The target was an ATPase from Planctomycetota, possibly a single domain of it.

Target sequence: MSYYVVADEDTVLGFRYAGVGGEVVEGSEQAREVFQRVCDSGKYDIVILTEVVANSIRDAVNRVRFEVQEPIVVEVPDASGPTPGRADLLKLIREAVGLRL

Starting nanobody, numbered sequentially along the chain: QVQLQESGGGLVQTGGSLRLSCKASGRTDYILQLAWSRQAPGKQREFVASIDWSNGDTYYSGSVKGRFTVSRDNAKETVYLQMNDLKPEDSAVYYCAADLNFVKLYGRNPLIYWGRGTQVTVSS

The two are predicted to dock like this:
């Protein structure tokens, strides 16, 4: 299974501690470009977005989710930084993704 | 554990209207958004419209913009797709889908729940 995070810097850093690579984006224009490239690459099974990033490109996310259906797109809360709550979130994501597969 | 049941499909003439319903049941408190997709025989599934569960924001594909309206009845946990000015190319099986808050779901639920679909046929 290969994962990729497209989010703010703090979120990308938090997932890096869990061994998940990613790319920091700022604003909807960059988010759309990176998300499309990552999805088109075919390299990742699961793409993780923060809710803020996903909302800024909802049309693109909806195409992947409800039309193309690959990769699997997971949205996570916008909780700030790599806090204890972020660590719990990474654990929940890992478990849920493993159970789906 | 979310179940989705579509209704309201049928046969209609070009230029006519239909309203589809999607009733959600089960653990609906995890829904992020509910969407409509459609698929005609031999064609790829196409996103149609969606509505955000929390704030009511709506999104439409270019092919239906201005003709279709998605709305929600919070009391009935039902989402509607009002389809106006229907064309033969709108003929398809219409599916309701629920996009769930992944973080609230522990482990055993799919990320997206799909309904069984309802047929819409637009005659010339």
């Amino acid at each position: 299974m290969s994962y990729y995070v497209v989010a703010d810097e703090d979120t990308v850093l938090g997932f890096r501690y869990a061994g998940v690579g990613g790319e920091v984006v700022e604003g909807s224009e960059q988010a759309r470009e990176v998300f499309q490239r990552v999805c088109d690459s075919g390299k990742y099974d699961i793409v993780i977005l923060t809710e803020v990033v996903a909302n800024s490109i909802r049309d693109a996310v909806n195409r992947v989710r409800f039309e193309v259906q690959e990769p699997i797109v997971v949205e996570v809360p916008d909780a700030s930084g790599p806090t204890p709550g972020r660590a719990d979130l990474l654990k929940l994501i890992r478990e849920a993704v493993g159970l789906r597969l | 554990q979310v179940q989705l049941q579509e209704s309201g499909g049928g046969l209609v003439q070009t230029g006519g209207s239909l309203r589809l319903s999607c009733k959600a049941s089960g653990r609906t408190d995890y829904i992020l958004q509910l969407a409509w997709s459609r698929q005609a025989p031999g064609k790829q599934r196409e996103f149609v419209a969606s509505i955000d569960w929390s704030n009511g924001d709506t999104y439409y594909s270019g092919s239906v913009k201005g003709r279709f309206t998605v709305s929600r009845d919070n009391a009935k946990e039902t989402v509607y797709l009002q389809m106006n000015d229907l064309k033969p190319e709108d003929s398809a099986v219409y599916y309701c889908a629920a996009d769930l808050n992944f973080v609230k779901l522990y482990g055993r639920n799919p990320l997206i729940y799909w309904g069984r679909g309802t047929q819409v046929t637009v005659s010339s």

All structures and outcomes below were computed, and none was tested experimentally.

## Trial 1

Y30S, in CDR1 of the starting design, was predicted to be advantageous. Neither the tyrosine nor the smaller serine held a steady contact with the target, and elsewhere binder I112 stopped packing against target F66. The contacts did not explain the gain. The Y30S design became the reference.

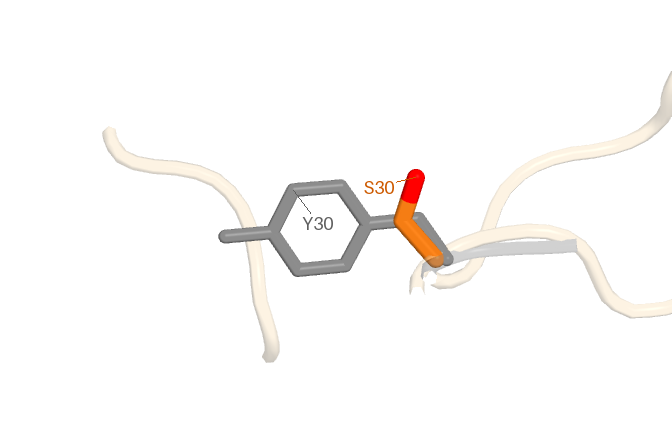
Y30S, with no target residue near enough to draw; close-ups show the old side chain in gray, the new one in orange and target residues in blue. Only one of the repeated predictions is pictured each time, with dashes for its possible hydrogen bonds; the text goes by what most predictions agree on, which may be fewer bonds.

## Trial 2

L32Y+L111I was predicted to be damaging. In CDR1, L32 had only grazed target E75, whereas the tyrosine packed against it and hydrogen-bonded to both E75 and target R58. In CDR3, L111 had rested on target A96, and isoleucine, which branches closer to the backbone, found no steady partner. Binder I112 regained target F66. The lost nonpolar contact may have outweighed the new hydrogen bonds, but the two effects could not be separated. The reference stayed.

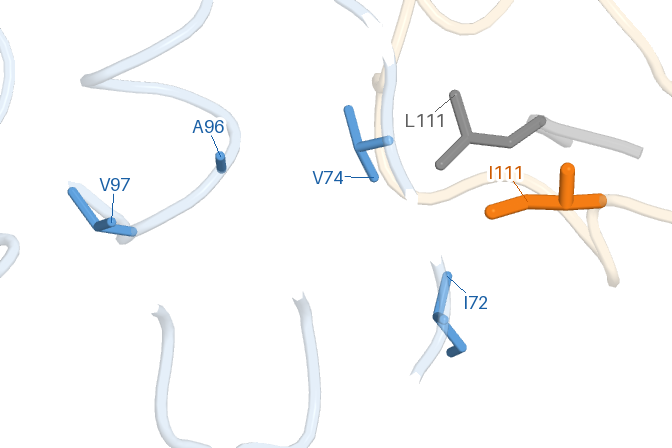
L111I beside target I72, V74, A96 and V97.

## Trial 3

The prediction for G107S+R108S, both in CDR3, was damaging. G107 had brushed target E95, A96 and L99, and its replacement had no steady contact. R108 had brushed target L99, while S108 lightly touched E95 and L99. Binder I112 again reached target F66. Such marginal contacts explained little, although replacing a flexible glycine can restrict the shape of a loop. The pair was dropped.

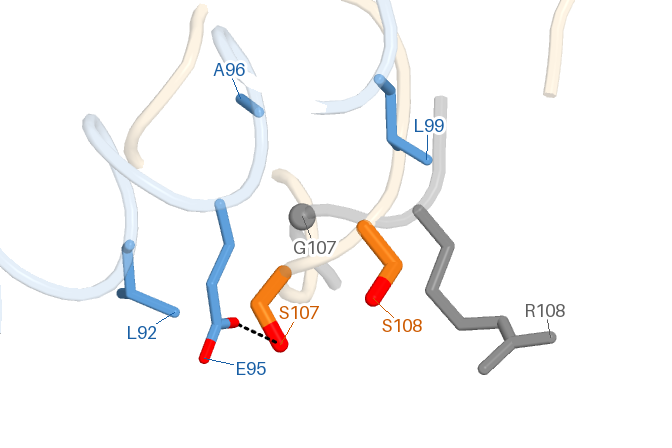
G107S+R108S with target L92, E95, A96 and L99.

## Trial 4

R108S alone was also predicted to be damaging. The faint contact with target L99 disappeared, while binder V103 gained packing on target L89 and binder I112 on target F66. The serine at 108 was thus enough to set this reference back, for reasons the contacts left unclear. It was not kept.

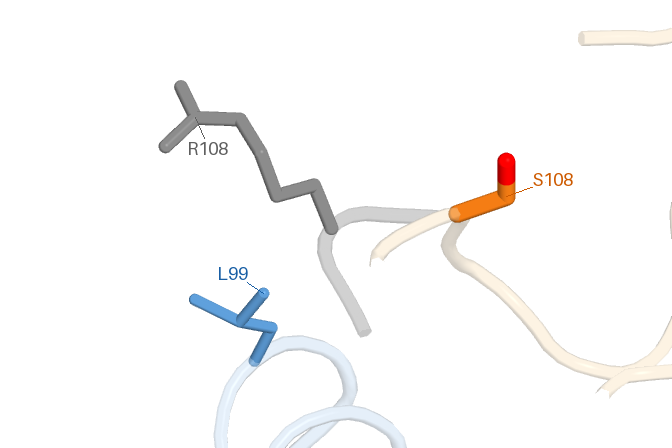
R108S next to target L99.

## Trial 5

Q33E, in CDR1, was predicted to be severely damaging. Q33 had hydrogen-bonded to target N62 and lain against target F66, both helical residues. With glutamate, the nanobody could not be placed confidently on the target. Glutamate has nearly the shape of glutamine, so the likely cause was its negative charge or the loss of the amide's hydrogen-bond donor. The reference kept Q33.

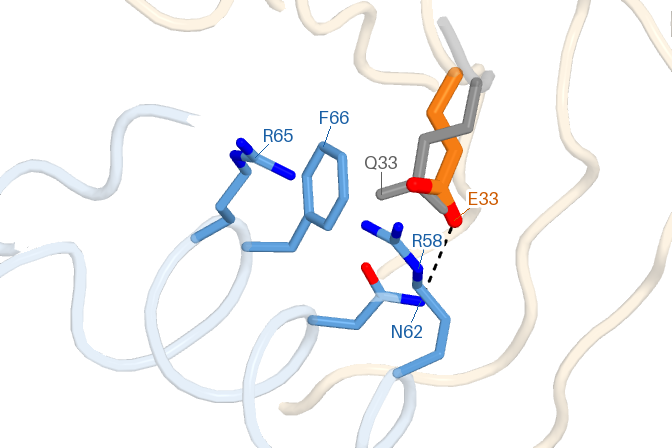
Q33E among target R58, N62, R65 and F66.

## Trial 6

R108A came out as damaging in the prediction. A light touch on target L99 gave way to one on target A96, and binder Y106 and I112 gained packing on target L92 and F66, respectively. As with serine, shortening the arginine hurt this reference despite added contacts elsewhere, and the interface offered no clear reason. The reference was unchanged.

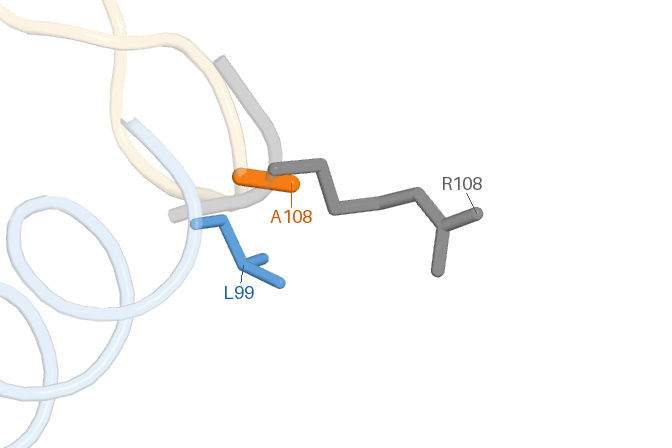
R108A next to target L99.

## Trial 7

For L32Y+D99E+L111V, the predicted effect was severely damaging. No reliable binding arrangement emerged. In the reference, L32 had grazed target E75 and L111 had packed on target A96. Binder D99, in CDR3, had packed against target R65 and F66 and formed a salt bridge with R65, while lying near the like charge of E75. A longer acid may have fitted poorly there, though the other substitutions could have contributed. All were discarded.

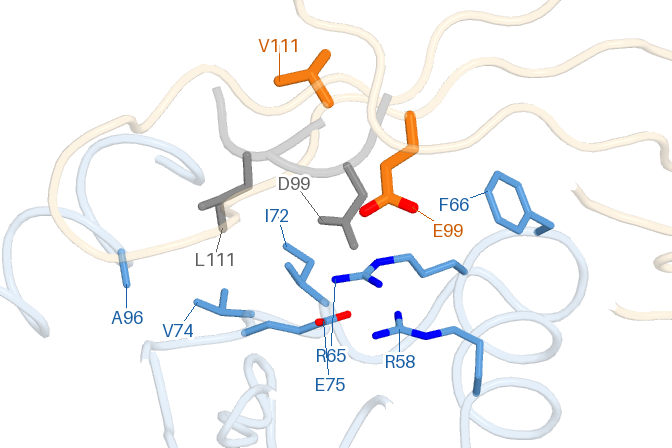
D99E+L111V with target R58, R65, F66, I72, V74, E75 and A96.

## Trial 8

D52M+D99N+R108S was predicted to be advantageous. In CDR2, D52 had lacked a steady contact, whereas methionine packed on target R58, whose long side chain offers a partly nonpolar surface. Binder N99 preserved the packing on target R65 and F66 and replaced the salt bridge with a hydrogen bond to R65. Being neutral, it also removed the like-charge pairing with target E75. S108, like the arginine, only skimmed target L99.

Since R108S alone had been damaging, the gain probably came from position 52, position 99 or both. This design became the reference, with all three substitutions.

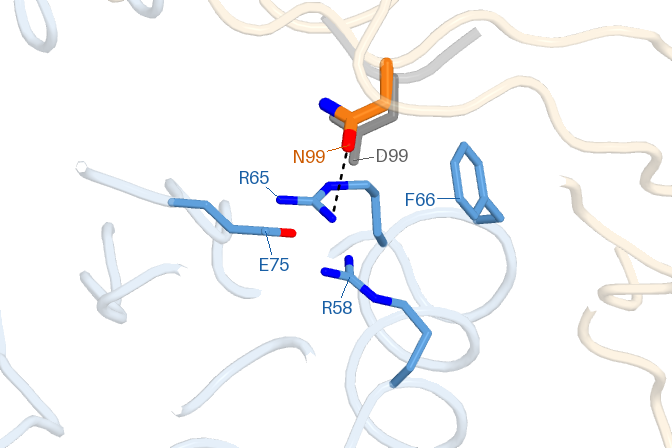
D99N with target R58, R65, F66 and E75.

## Trial 9

Severe damage was predicted for S50I+N99T, and the complex no longer had a dependable geometry. S50, in CDR2, had hydrogen-bonded to target N62, which an isoleucine side chain cannot do. N99 had hydrogen-bonded to target R65 and packed on R65 and F66, and the shorter, branched threonine may have lacked the reach. Either change could have been responsible, and neither was retained.

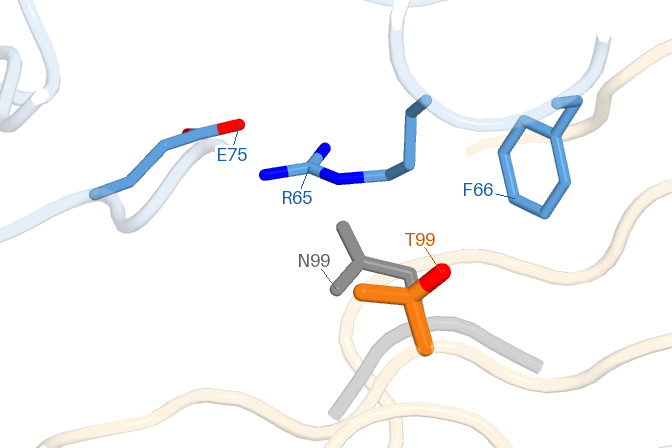
N99T facing target R65, F66 and E75.

## Trial 10

A35S+Y59F+Y106K was predicted to be damaging, although the contacts at these positions persisted. CDR1 residue 35 still packed on target F66, CDR2 residue 59 still packed on target R58, and CDR3 residue 106 had no steady contact before or after. A polar hydroxyl may have suited the ring of F66 less well than alanine's methyl group, but the contacts singled out no cause. The reference stood.

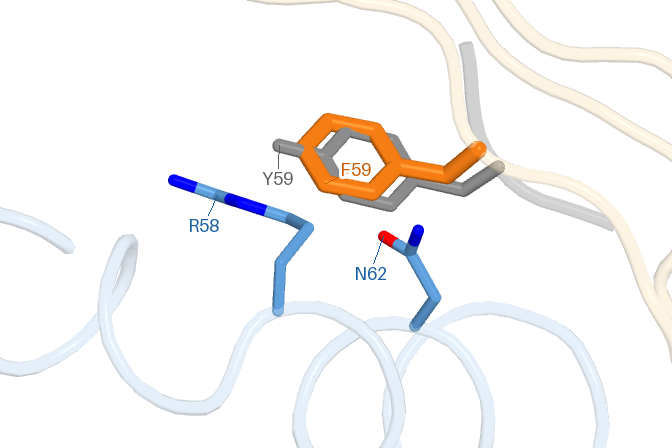
Y59F beside target R58 and N62.

## Trial 11

The pair Q33E+G107S was damaging according to the prediction. E33 kept the glutamine's hydrogen bond to target N62 and its packing on target F66, and added a salt bridge with target R58. S107 packed on target E95, where glycine had made no steady contact. These additions did not improve the design, perhaps because burying a carboxylate cost more than the salt bridge returned, although G107S may have shared the blame. Both were dropped.

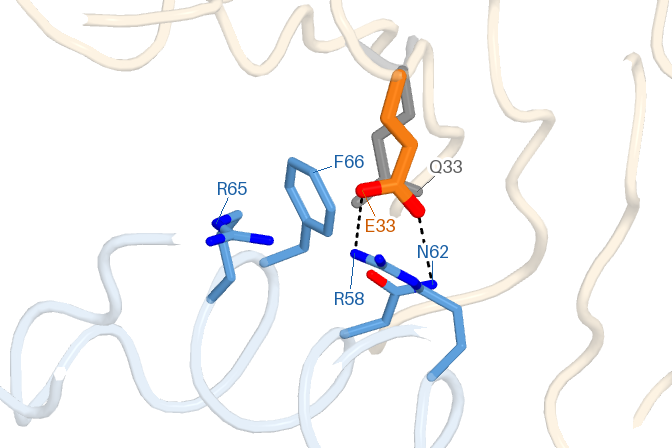
Q33E with target R58, N62, R65 and F66.

## Trial 12

A35F+L111A+I112L was predicted to be severely damaging, leaving the nanobody without a confident placement. A35 had sat against target F66, where a phenylalanine might not have had room. In CDR3, L111 had packed on target A96 and I112 on target R65, and these side chains were shortened and reshaped, respectively. Crowding and lost packing were both plausible. The reference was retained.

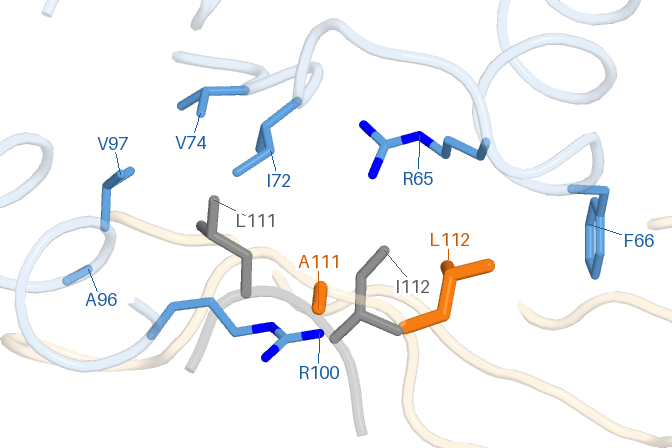
L111A+I112L with target R65, F66, I72, V74, A96, V97 and R100.

## Trial 13

With S50K+N99L+I112P, the prediction was again severely damaging, and no trustworthy complex formed. Lysine put a long, charged chain where S50 had hydrogen-bonded to target N62. Leucine could not reproduce the hydrogen bond from N99 to target R65. Proline replaced I112, which had packed on R65, and may also have distorted CDR3. The individual costs were unresolved, and none was carried forward.

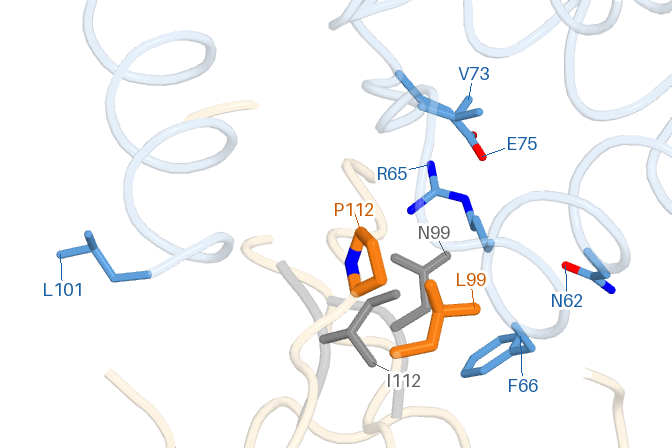
N99L+I112P with target N62, R65, F66, V73, E75 and L101.

## Trial 14

Y59Q+A97N+V103I was likewise predicted to be severely damaging. The docking became too uncertain to assign new contacts. Y59 had laid its ring on target R58, while in CDR3, A97 had packed on target F66 and V103 on target P77 and L89. A larger, polar residue against F66 was a plausible problem, as was losing the ring at 59, but neither was tested alone. The reference remained.

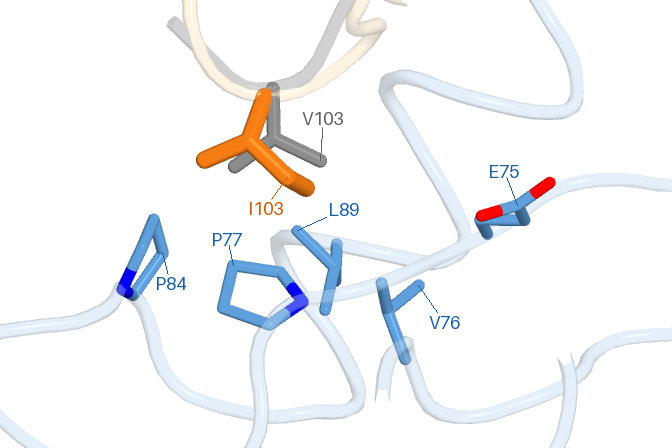
V103I near target E75, V76, P77, P84 and L89.

## Trial 15

L32Y+L111I, applied to the current reference, was predicted to be advantageous. Where L32 had hardly reached target E75, Y32 packed against this strand residue and hydrogen-bonded to it. I111 exchanged the leucine's packing on target A96 for glancing contacts with I72 and A96.

The same pair had been damaging in trial 2, so its effect depended on D52M+D99N+R108S. One possibility was that E75 made a better partner for tyrosine once the nearby charge of binder D99 was gone. Both substitutions entered the reference.

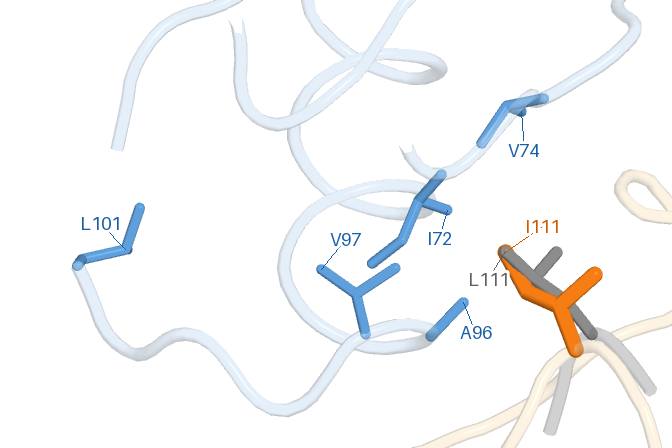
L111I with target I72, V74, A96, V97 and L101.

## Trial 16

Q33E+F102L+L105I was predicted to be severely damaging. Q33, which in this reference only packed on target F66, became a glutamate that kept this contact and formed salt bridges with target R58 and R65. In CDR3, F102 had covered a hydrophobic patch of target V74, V76, L89, L92 and I93, and the smaller leucine lost V76 and L89. I105 lost the leucine's slight contact with target A96. Poorer filling of the patch and the charge at 33 could both have contributed. The set was rejected.

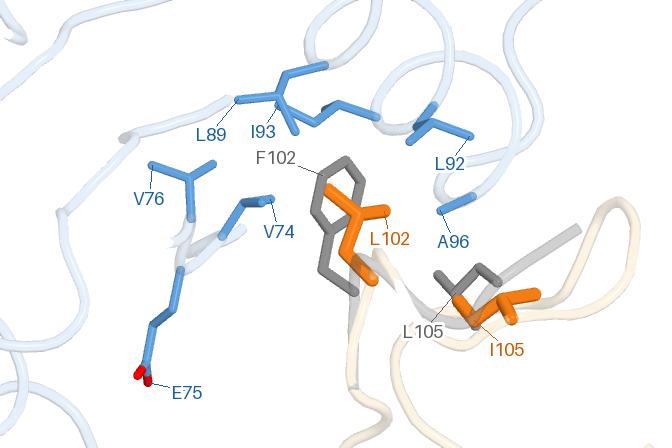
F102L+L105I with target V74, E75, V76, L89, L92, I93 and A96.

## Final design and the target's preferences

The best design came from trial 15 and carried Y30S+L32Y+D52M+D99N+R108S+L111I. It was predicted to be far better than the start, with a moderately confident interface.

Final sequence: QVQLQESGGGLVQTGGSLRLSCKASGRTDSIYQLAWSRQAPGKQREFVASIMWSNGDTYYSGSVKGRFTVSRDNAKETVYLQMNDLKPEDSAVYYCAANLNFVKLYGSNPIIYWGRGTQVTVSS

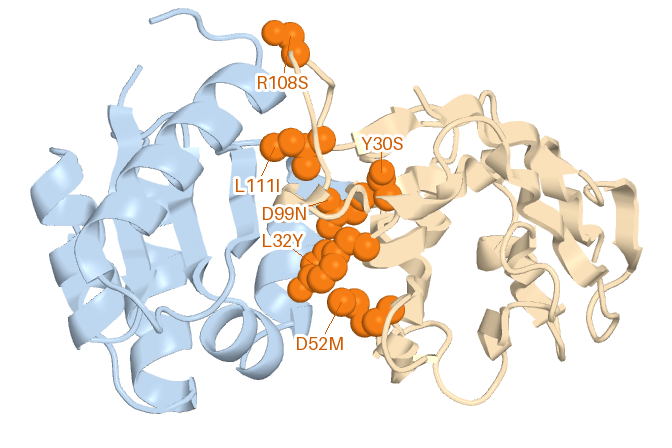
The final complex, with the target in pale blue, the binder in pale orange and side chains that differ from the start as orange spheres.

The predictions favored a binder that enclosed target F66 with Q33, small alanines at 35 and 97, and the framework aromatics F47 and W114. Binder S37 hydrogen-bonded to the backbone of F66, and the backbone of binder F47 to target E67. Nearby, the favored partners were uncharged: a small hydroxyl at 50 for target N62, methionine at 52 and tyrosine at 59 against target R58, and asparagine at 99 and isoleucine at 112 against target R65. A large aromatic at 102 suited the target's hydrophobic patch, and tyrosine at 32 suited target E75 in the background containing M52, N99 and S108.

The predictions consistently disfavored glutamate at 33, even when it formed salt bridges. They also went against larger or more polar residues at 35 and 97, bulky ones at 50, glutamate, threonine or leucine at 99, and leucine at 102, though these were only tried in combinations. Added contacts alone did not ensure a better prediction, and substitutions disfavored in one background could be favored in another.